# Mutating a nanobody against the UPF0250 protein J057_03875

The nanobody covered a patch of β-strands and an adjoining loop on its target, the UPF0250 protein J057_03875 from Gammaproteobacteria. The strands presented a mix of hydrophobic and polar side chains, while the loop carried a serine, a glutamine and two arginines.

Target sequence: MSEPQPPKIEFPCDYVIKVIGNAAPDFQEFVVEVVERHAPGITEADVTLNESRQGRFTSVQVKIVATGEPQLKALFEELKASGRVHMVL

Starting nanobody: EVQLVESGGGVVQPGGSLRLSCAASGFILSKTLNYWYRQAAGIERELIASILSPDVINYVDSVKGRFTISRDNSENTMYLQMNSLRAEDTGLYYCAAEDFLSARNKIYWGQGTLVTVSS

Predicted complex (target, then binder):
């Protein structure tokens, strides 16, 4: 069965990645390290941390410059393969 | 317009079962942390269950083994299956969705559906 044509994304572009996992003292550092390997140049201003109401989950939001679909796919796969990430949005 | 609508509440005998639904519109439910709360008369609203994903589900001890939270992403709807109901389960049941990914950490609430467990 043929699939619909995917939306066109013009690279490079600003992309905000949101990474959710269990709350842990090192979760932000973990996420930033992974994202930095795929999108170097992250500054403190590019990173936002939010906690869920019950404190069980942390959301790390990182603004990056996305350079291509292969970059995003590799980043998402590494995050998910870590075993520490419940969702990447 | 963002909306959560609960349904499925009613009157049931002790030991009975009831299935609550929470239909979401205006946003994608599976991209938020979702909750069921309940509120008995004169008591603060109590968190009873949460779901982030099919593999990340939590319950309070008082409902473990009796209640099951689930989600149907194709229907953008969350469910609470309540079995072995007791008088102390009587209350107004609310669904909620928390977008803790935005700078504002927004939570959306439904209006509630009443569950009465009585003889």
């Amino acid at each position: 069965m043929s699939e619909p044509q995917p939306p066109k994304i013009e690279f490079p572009c600003d992309y905000v990645i949101k990474v959710i996992g269990n709350a842990a003292p090192d979760f932000q550092e973990f996420v930033v390290e992974v994202v930095e390997r795929h999108a170097p140049g992250i500054t403190e201003a590019d990173v936002t941390l939010n906690e869920s109401r019950q404190g069980r989950f942390t959301s790390v939001q990182v603004k990056i410059v996305a350079t291509g679909e292969p970059q995003l796919k590799a980043l998402f796969e590494e995050l998910k393969a870590s075993g520490r990430v419940h969702m990447v949005l | 317009e963002v909306q959560l609508v609960e349904s499925g509440g009613g009157v049931v005998q002790p030991g009975g079962s009831l299935r609550l639904s929470c239909a979401a519109s205006g946003f994608i439910l599976s991209k938020t942390l979702n909750y069921w709360y309940r509120q008995a008369a004169g008591i603060e609203r109590e968190l009873i269950a949460s779901i982030l994903s099919p593999d990340v589900i939590n319950y309070v001890d008082s409902v473990k083994g009796r209640f099951t939270i689930s989600r149907d992403n194709s229907e953008n709807t969350m469910y609470l299956q309540m079995n072995s109901l007791r008088a102390e389960d009587t209350g107004l049941y609310y669904c909620a969705a928390e977008d803790f990914l935005s700078a504002r950490n927004k939570i959306y609430w439904g209006q509630g559906t009443l569950v009465t467990v009585s003889s």

All structures and binding effects here were predictions drawn from computer-built interfaces, and none was measured. Numbering is sequential along each chain rather than by an antibody scheme. Every mutation was in the binder, and each variant was made from, and compared with, the best design so far, called the working design.

## 1. N58W and I107A

In CDR2, N58 lay against target R56 and hydrogen-bonded to it, while I107 in CDR3 rested on target R53. Versus the working design, this variant was predicted to bind about equally well, and it was not kept. Both new side chains still touched their arginines, though the hydrogen bond was gone. The two positions seemed tolerant of size changes, unless opposing effects cancelled.

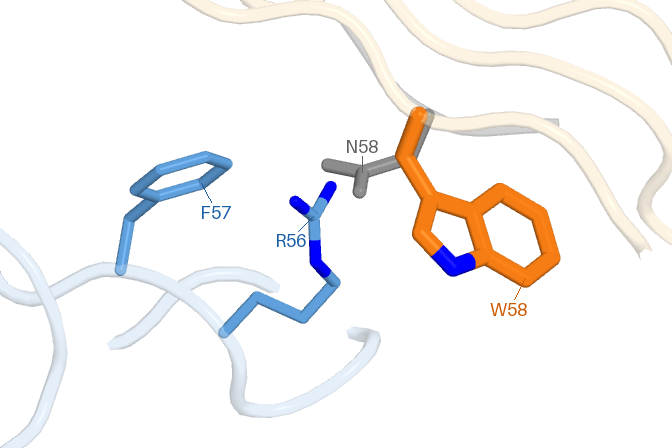
N58W beside target R56 and F57, with the old side chain gray, the new one orange and target residues blue. The close-ups each come from a single predicted structure, whose polar contacts are dashed; only those that persist from model to model count as bonds in the text.

## 2. F100Q and L101V

F100 in CDR3 contacted target I20, E51, S52, F57, T58 and S59, and its neighbor L101 touched target K18 and I20. In the prediction, this variant looked like a worse binder than the working design and was dropped. No reliable pose emerged, so lost hydrophobic packing was only a plausible explanation.

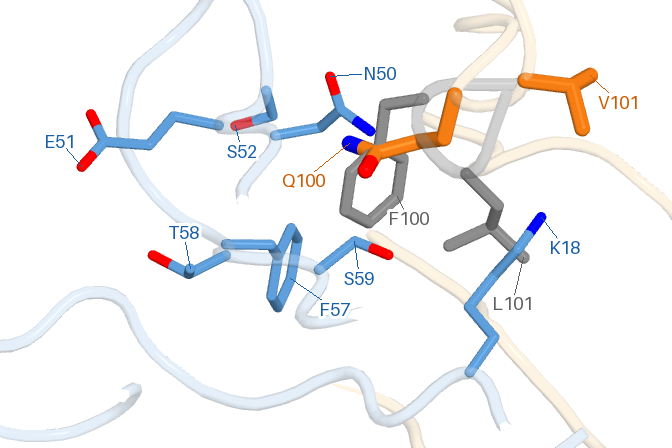
F100Q and L101V with target K18, N50 to S52 and F57 to S59.

## 3. Y35Q, V56W and F100Y

Y35 leaned on target Q54, V56 met target F57 and H86, and F100 sat among target I20, S52, F57 and their neighbors. Together, the mutations seemed to hurt predicted binding and were discarded. The model could not place this variant with confidence, leaving no contacts to show which change mattered.

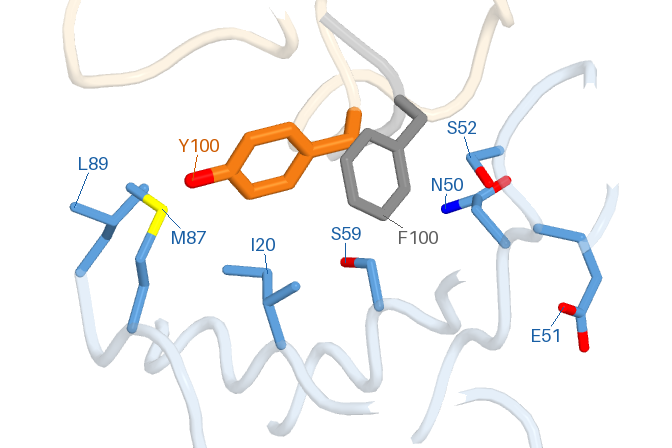
F100Y overlaid on the earlier design's pose, near target I20, S52, S59 and M87.

## 4. F100L and I107F

F100 lay across the target strands around I20 and F57, and I107 touched target R53. Given these mutations, the model expected improved binding, and the variant became the working design.

L100 packed against target I20 and S52, and its backbone hydrogen-bonded to target N50 and S59. Further hydrogen bonds appeared from the backbone of binder L101 to target Q61 and from that of binder S102 to target N50. The smaller leucine may have let CDR3 settle closer to the strands, although F107, resting on target R53, could also have contributed.

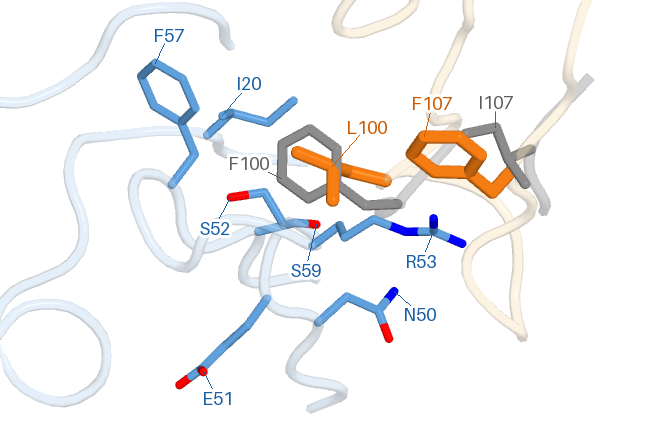
F100L and I107F with target I20, N50, S52, R53 and S59.

## 5. S30L and A103T

S30 in CDR1 only grazed target M87, as A103 in CDR3 did target N50. With these mutations, the binder's predicted grip stayed about as it was, so neither was retained. L30 still just brushed target M87, and T103 skimmed target T48 and N50. Both were probably too loosely engaged to matter.

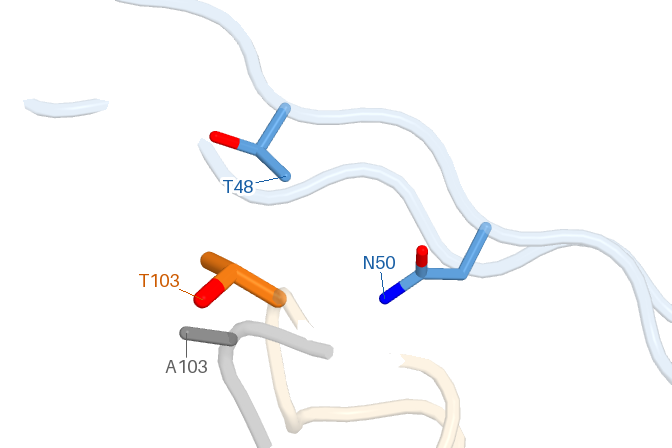
A103T beside target T48 and N50.

## 6. S30R and N58P

S30 was at the fringe of target M87, and N58 lay against target R56. According to the structural model, the pair greatly decreased binding, and it was rejected. There was no dependable pose to inspect. Proline might have distorted the strand leading out of CDR2, but the arginine could not be ruled out.

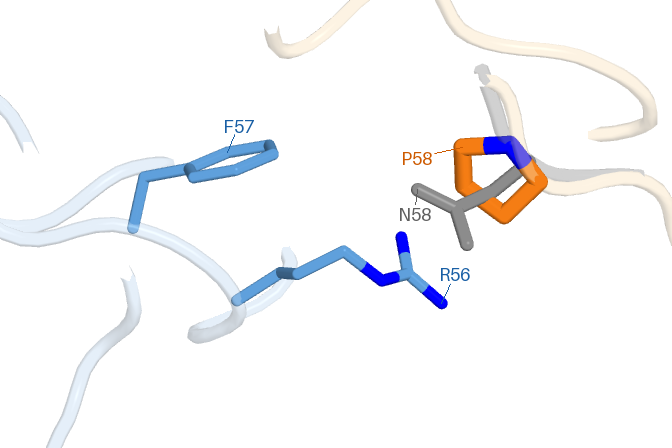
N58P overlaid on the earlier design's pose, with target R56 and F57.

## 7. K31I and A103N

In the working design, K31 had no consistent target contact, and A103 brushed target N50. Versus that design, the variant was predicted to bind better, and both mutations were carried forward. I31 lightly touched target M87 and L89, while N103 just reached target T48. Isoleucine plausibly suited that hydrophobic patch better than lysine, but such faint contacts did not fully explain the gain.

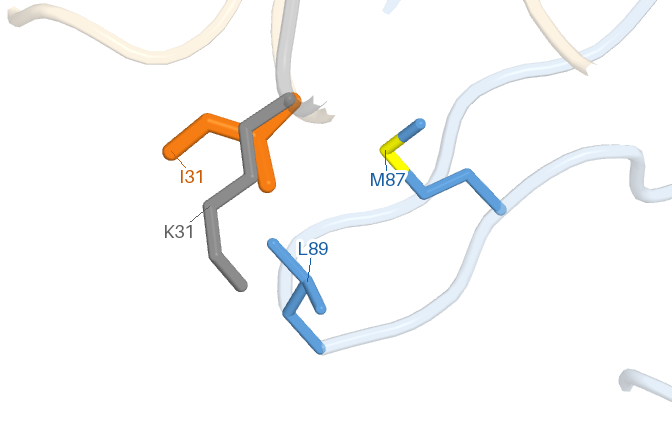
K31I next to target M87 and L89.

## 8. S53T and N58H

Within CDR2, S53 made no lasting contact with the target, whereas N58 rested on target R56. As modelled, the variant looked like a better binder than the working design and replaced it. T53 grazed target H86 and M87, and H58 both packed against target R56 and hydrogen-bonded to it. A neutral histidine can accept a hydrogen bond from arginine and offer it a flat ring, which may have helped, as may threonine's extra methyl group.

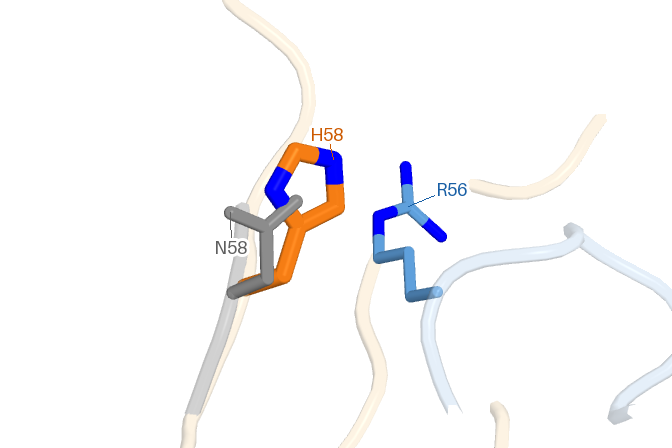
N58H beside target R56.

## 9. L33S and H58D

L33 in CDR1 sat against target F57, and H58 engaged target R56 through packing and a hydrogen bond. These mutations seemed to hurt predicted binding badly and were dropped. No trustworthy pose was found. Serine may have left target F57 poorly covered, and any attraction between the new aspartate and target R56 was evidently not enough to rescue the variant.

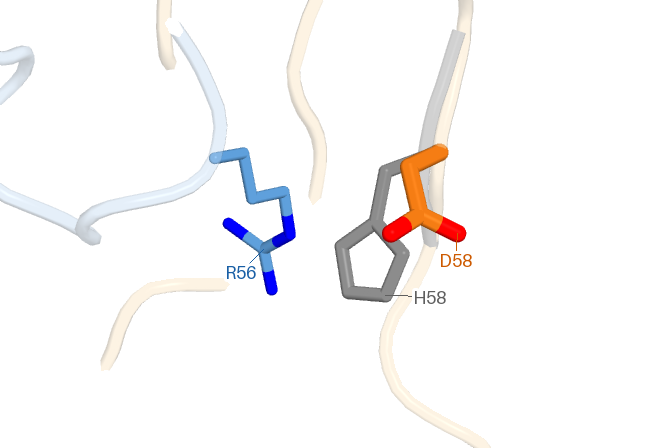
H58D overlaid on the earlier design's pose, next to target R56.

## 10. L33I, R104P and N105P

L33 touched target F57, and R104 had no regular partner on the target. N105 lay on target N50 and hydrogen-bonded to the backbone of target E51. Given all three mutations, the model expected stronger binding, and this became the working design.

I33 stayed on target F57, P104 remained unengaged, and P105 kept the packing on target N50 without the hydrogen bond. Binder L100 traded target I20 for N50 and E51, and binder Y35 regained target Q54. The prolines may have stiffened CDR3 in a suitable shape, though their effect was not separated from that of L33I.

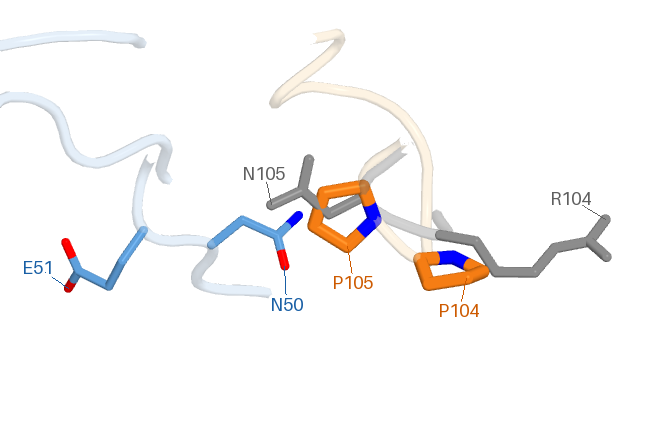
R104P and N105P with target N50 and E51.

## 11. L100F and L101Y

L100 lay along target N50 to S52 and F57 to S59. L101 touched target K18, I20 and Q61, with its backbone hydrogen-bonded to the last. The mutations loosened the binder's predicted grip considerably and were not kept.

F100 preserved the leucine's contacts and added target I20. Y101, however, touched only target K18 and L89 and lost its backbone bond. Binder P105 also left target N50, although binder N103 gained a hydrogen bond to target Q61. Two adjacent aromatic rings may have been too bulky for the loop to stay seated.

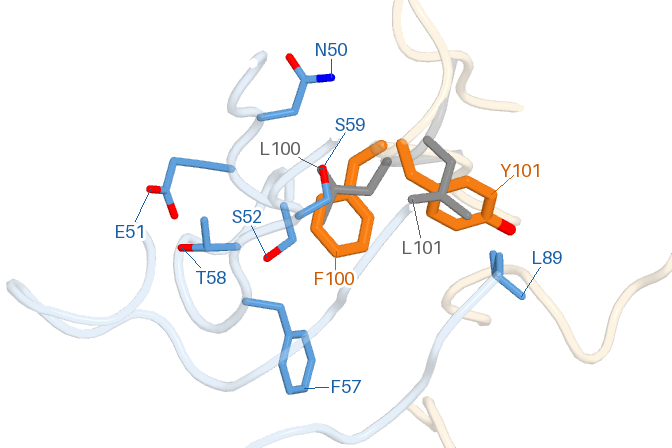
L100F and L101Y with target N50 to S52, F57 to S59 and L89.

## 12. L100K and N103D

Besides its side-chain packing, L100 made backbone hydrogen bonds to target N50 and S59, and N103 by now also hydrogen-bonded to target N50. According to the structural model, these mutations sharply decreased binding, and they were discarded. The pose was too uncertain to interpret, but partly burying a lysine charge beside target F57 would probably be costly, and the aspartate may have added to the penalty.

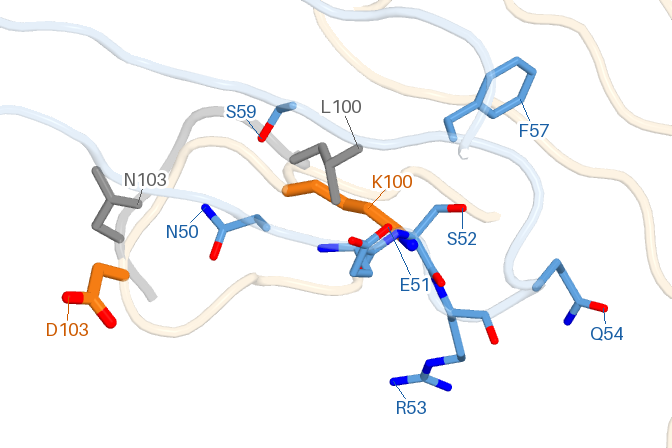
L100K and N103D overlaid on the earlier design's pose, near target N50 to Q54, F57 and S59.

## 13. L100I and P105D

L100 spanned the target strands carrying N50 and S59, and P105 rested on target N50. Versus the working design, the variant was predicted to bind worse and was set aside. I100 kept the backbone bonds, and the backbone of D105 bonded to target R53, but binder S102 and N103 both lost their hydrogen bonds to target N50. Either isoleucine's β-branching or the loss of proline's rigidity could have shifted the loop.

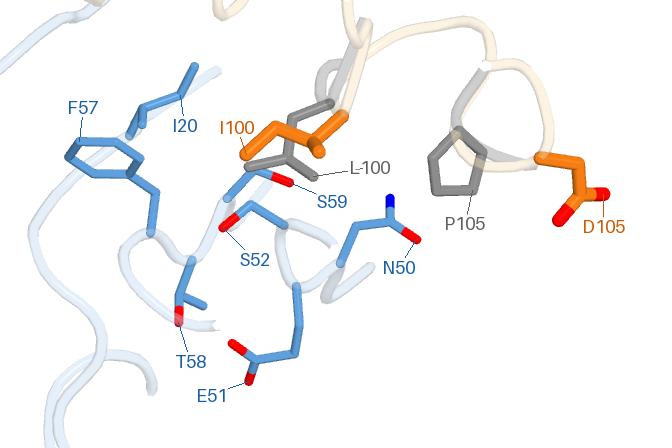
L100I and P105D with target I20, N50 to S52 and F57 to S59.

## 14. L101Q and N103S

L101 covered target K18, I20 and Q61, while N103 hydrogen-bonded to target N50. In the model, this variant looked like a weaker binder than the working design, which stayed in place.

Q101 hydrogen-bonded to target S59 and, through its backbone, to target K18 and Q61. S103 lost the bond to target N50 and only brushed target T48 and Q61. The added hydrogen bonds may not have repaid that loss and the cost of stripping water from glutamine.

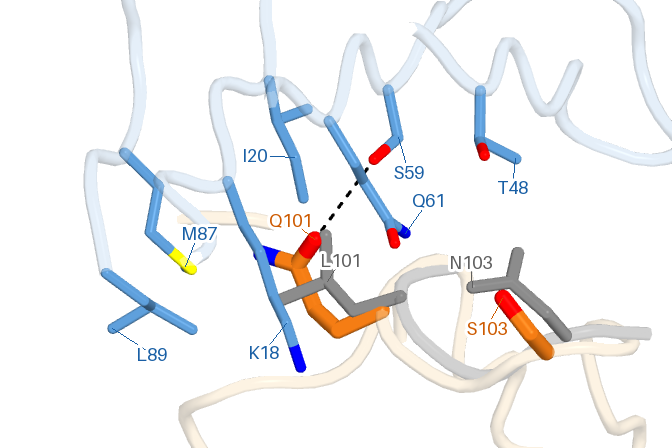
L101Q and N103S with target K18, I20, T48, S59 and Q61.

## 15. S30N and L101F

S30 scarcely reached target M87, and L101 packed against target K18, I20 and Q61. The pair seemed to matter little for predicted binding and was not adopted. N30 remained peripheral. F101 kept the backbone bond to target Q61 and spread onto target V19, S59, M87 and L89, while binder L100 lost its packing on target N50 and T58. Gains at one position may have been offset next door.

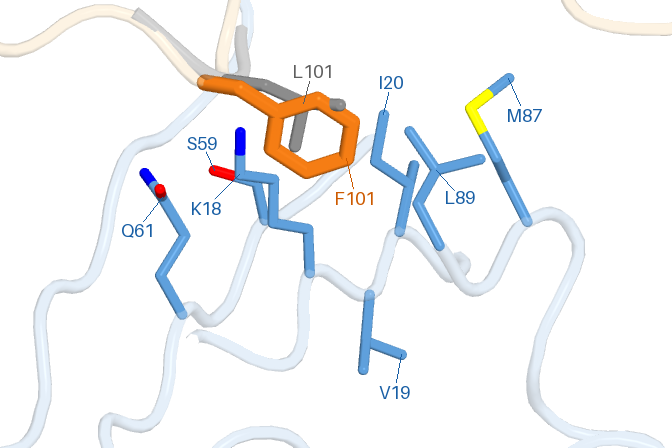
L101F among target K18, V19, I20, S59, Q61, M87 and L89.

## 16. L100I, L101I and N103G

L100 and L101 lay on the target strands, their backbones bonded to target N50, S59 and Q61, and N103 also bonded to target N50. Given these mutations, the model expected diminished binding, so they were not kept. The isoleucines preserved those backbone bonds, but binder S102 and G103 made no hydrogen bonds to target N50. This echoed variant 13, which shared L100I, although the second isoleucine or the flexible glycine could also have been responsible.

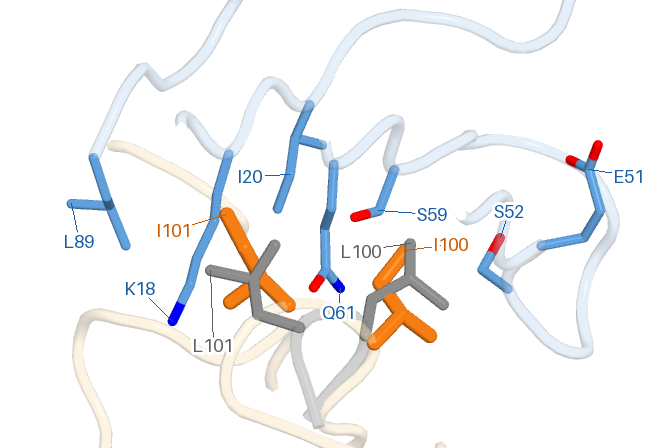
L100I and L101I with target K18, I20, S52, S59 and Q61.

## The final design and what this target wanted

The best design overall was variant 10, predicted to bind far better than the starting nanobody, with a confidently modelled interface. It carried K31I, L33I, S53T, N58H, F100L, A103N, R104P, N105P and I107F.

Final sequence: EVQLVESGGGVVQPGGSLRLSCAASGFILSITINYWYRQAAGIERELIASILTPDVIHYVDSVKGRFTISRDNSENTMYLQMNSLRAEDTGLYYCAAEDLLSNPPKFYWGQGTLVTVSS

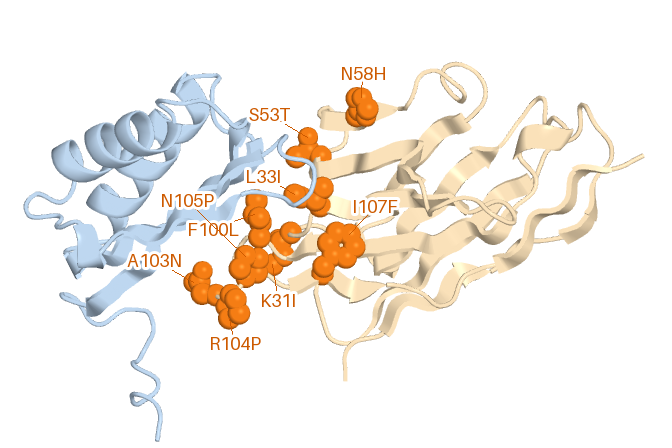
The whole final complex, with the target pale blue, the binder pale orange and side chains that differ from the start as orange spheres.

The predictions favored a CDR3 lying close along the target strands, with the backbone of binder residues 100 to 102 hydrogen-bonded to target N50, S59 and Q61. The preferred loop had leucine at 100, leucine or possibly phenylalanine at 101, an asparagine at 103 bonding to target N50, and prolines at 104 and 105.

Around that core, they favored aliphatic side chains at binder positions 31, 33, 52 and 56 over target F57, H86, M87 and L89. The target's polar loop was met largely by rings, with binder H58 on target R56, binder F107 joining E98 on target R53, and binder Y35 and Y37 joining L47 at target Q54.

The predictions disfavored variants with polar, charged or β-branched residues at binder position 100 or 101, aromatics at both together, proline or aspartate at 58, or serine at 33. Since mutations always came in groups, these were patterns rather than isolated effects. Extra contacts alone did not ensure better predicted binding, especially when existing ones to target N50 were lost.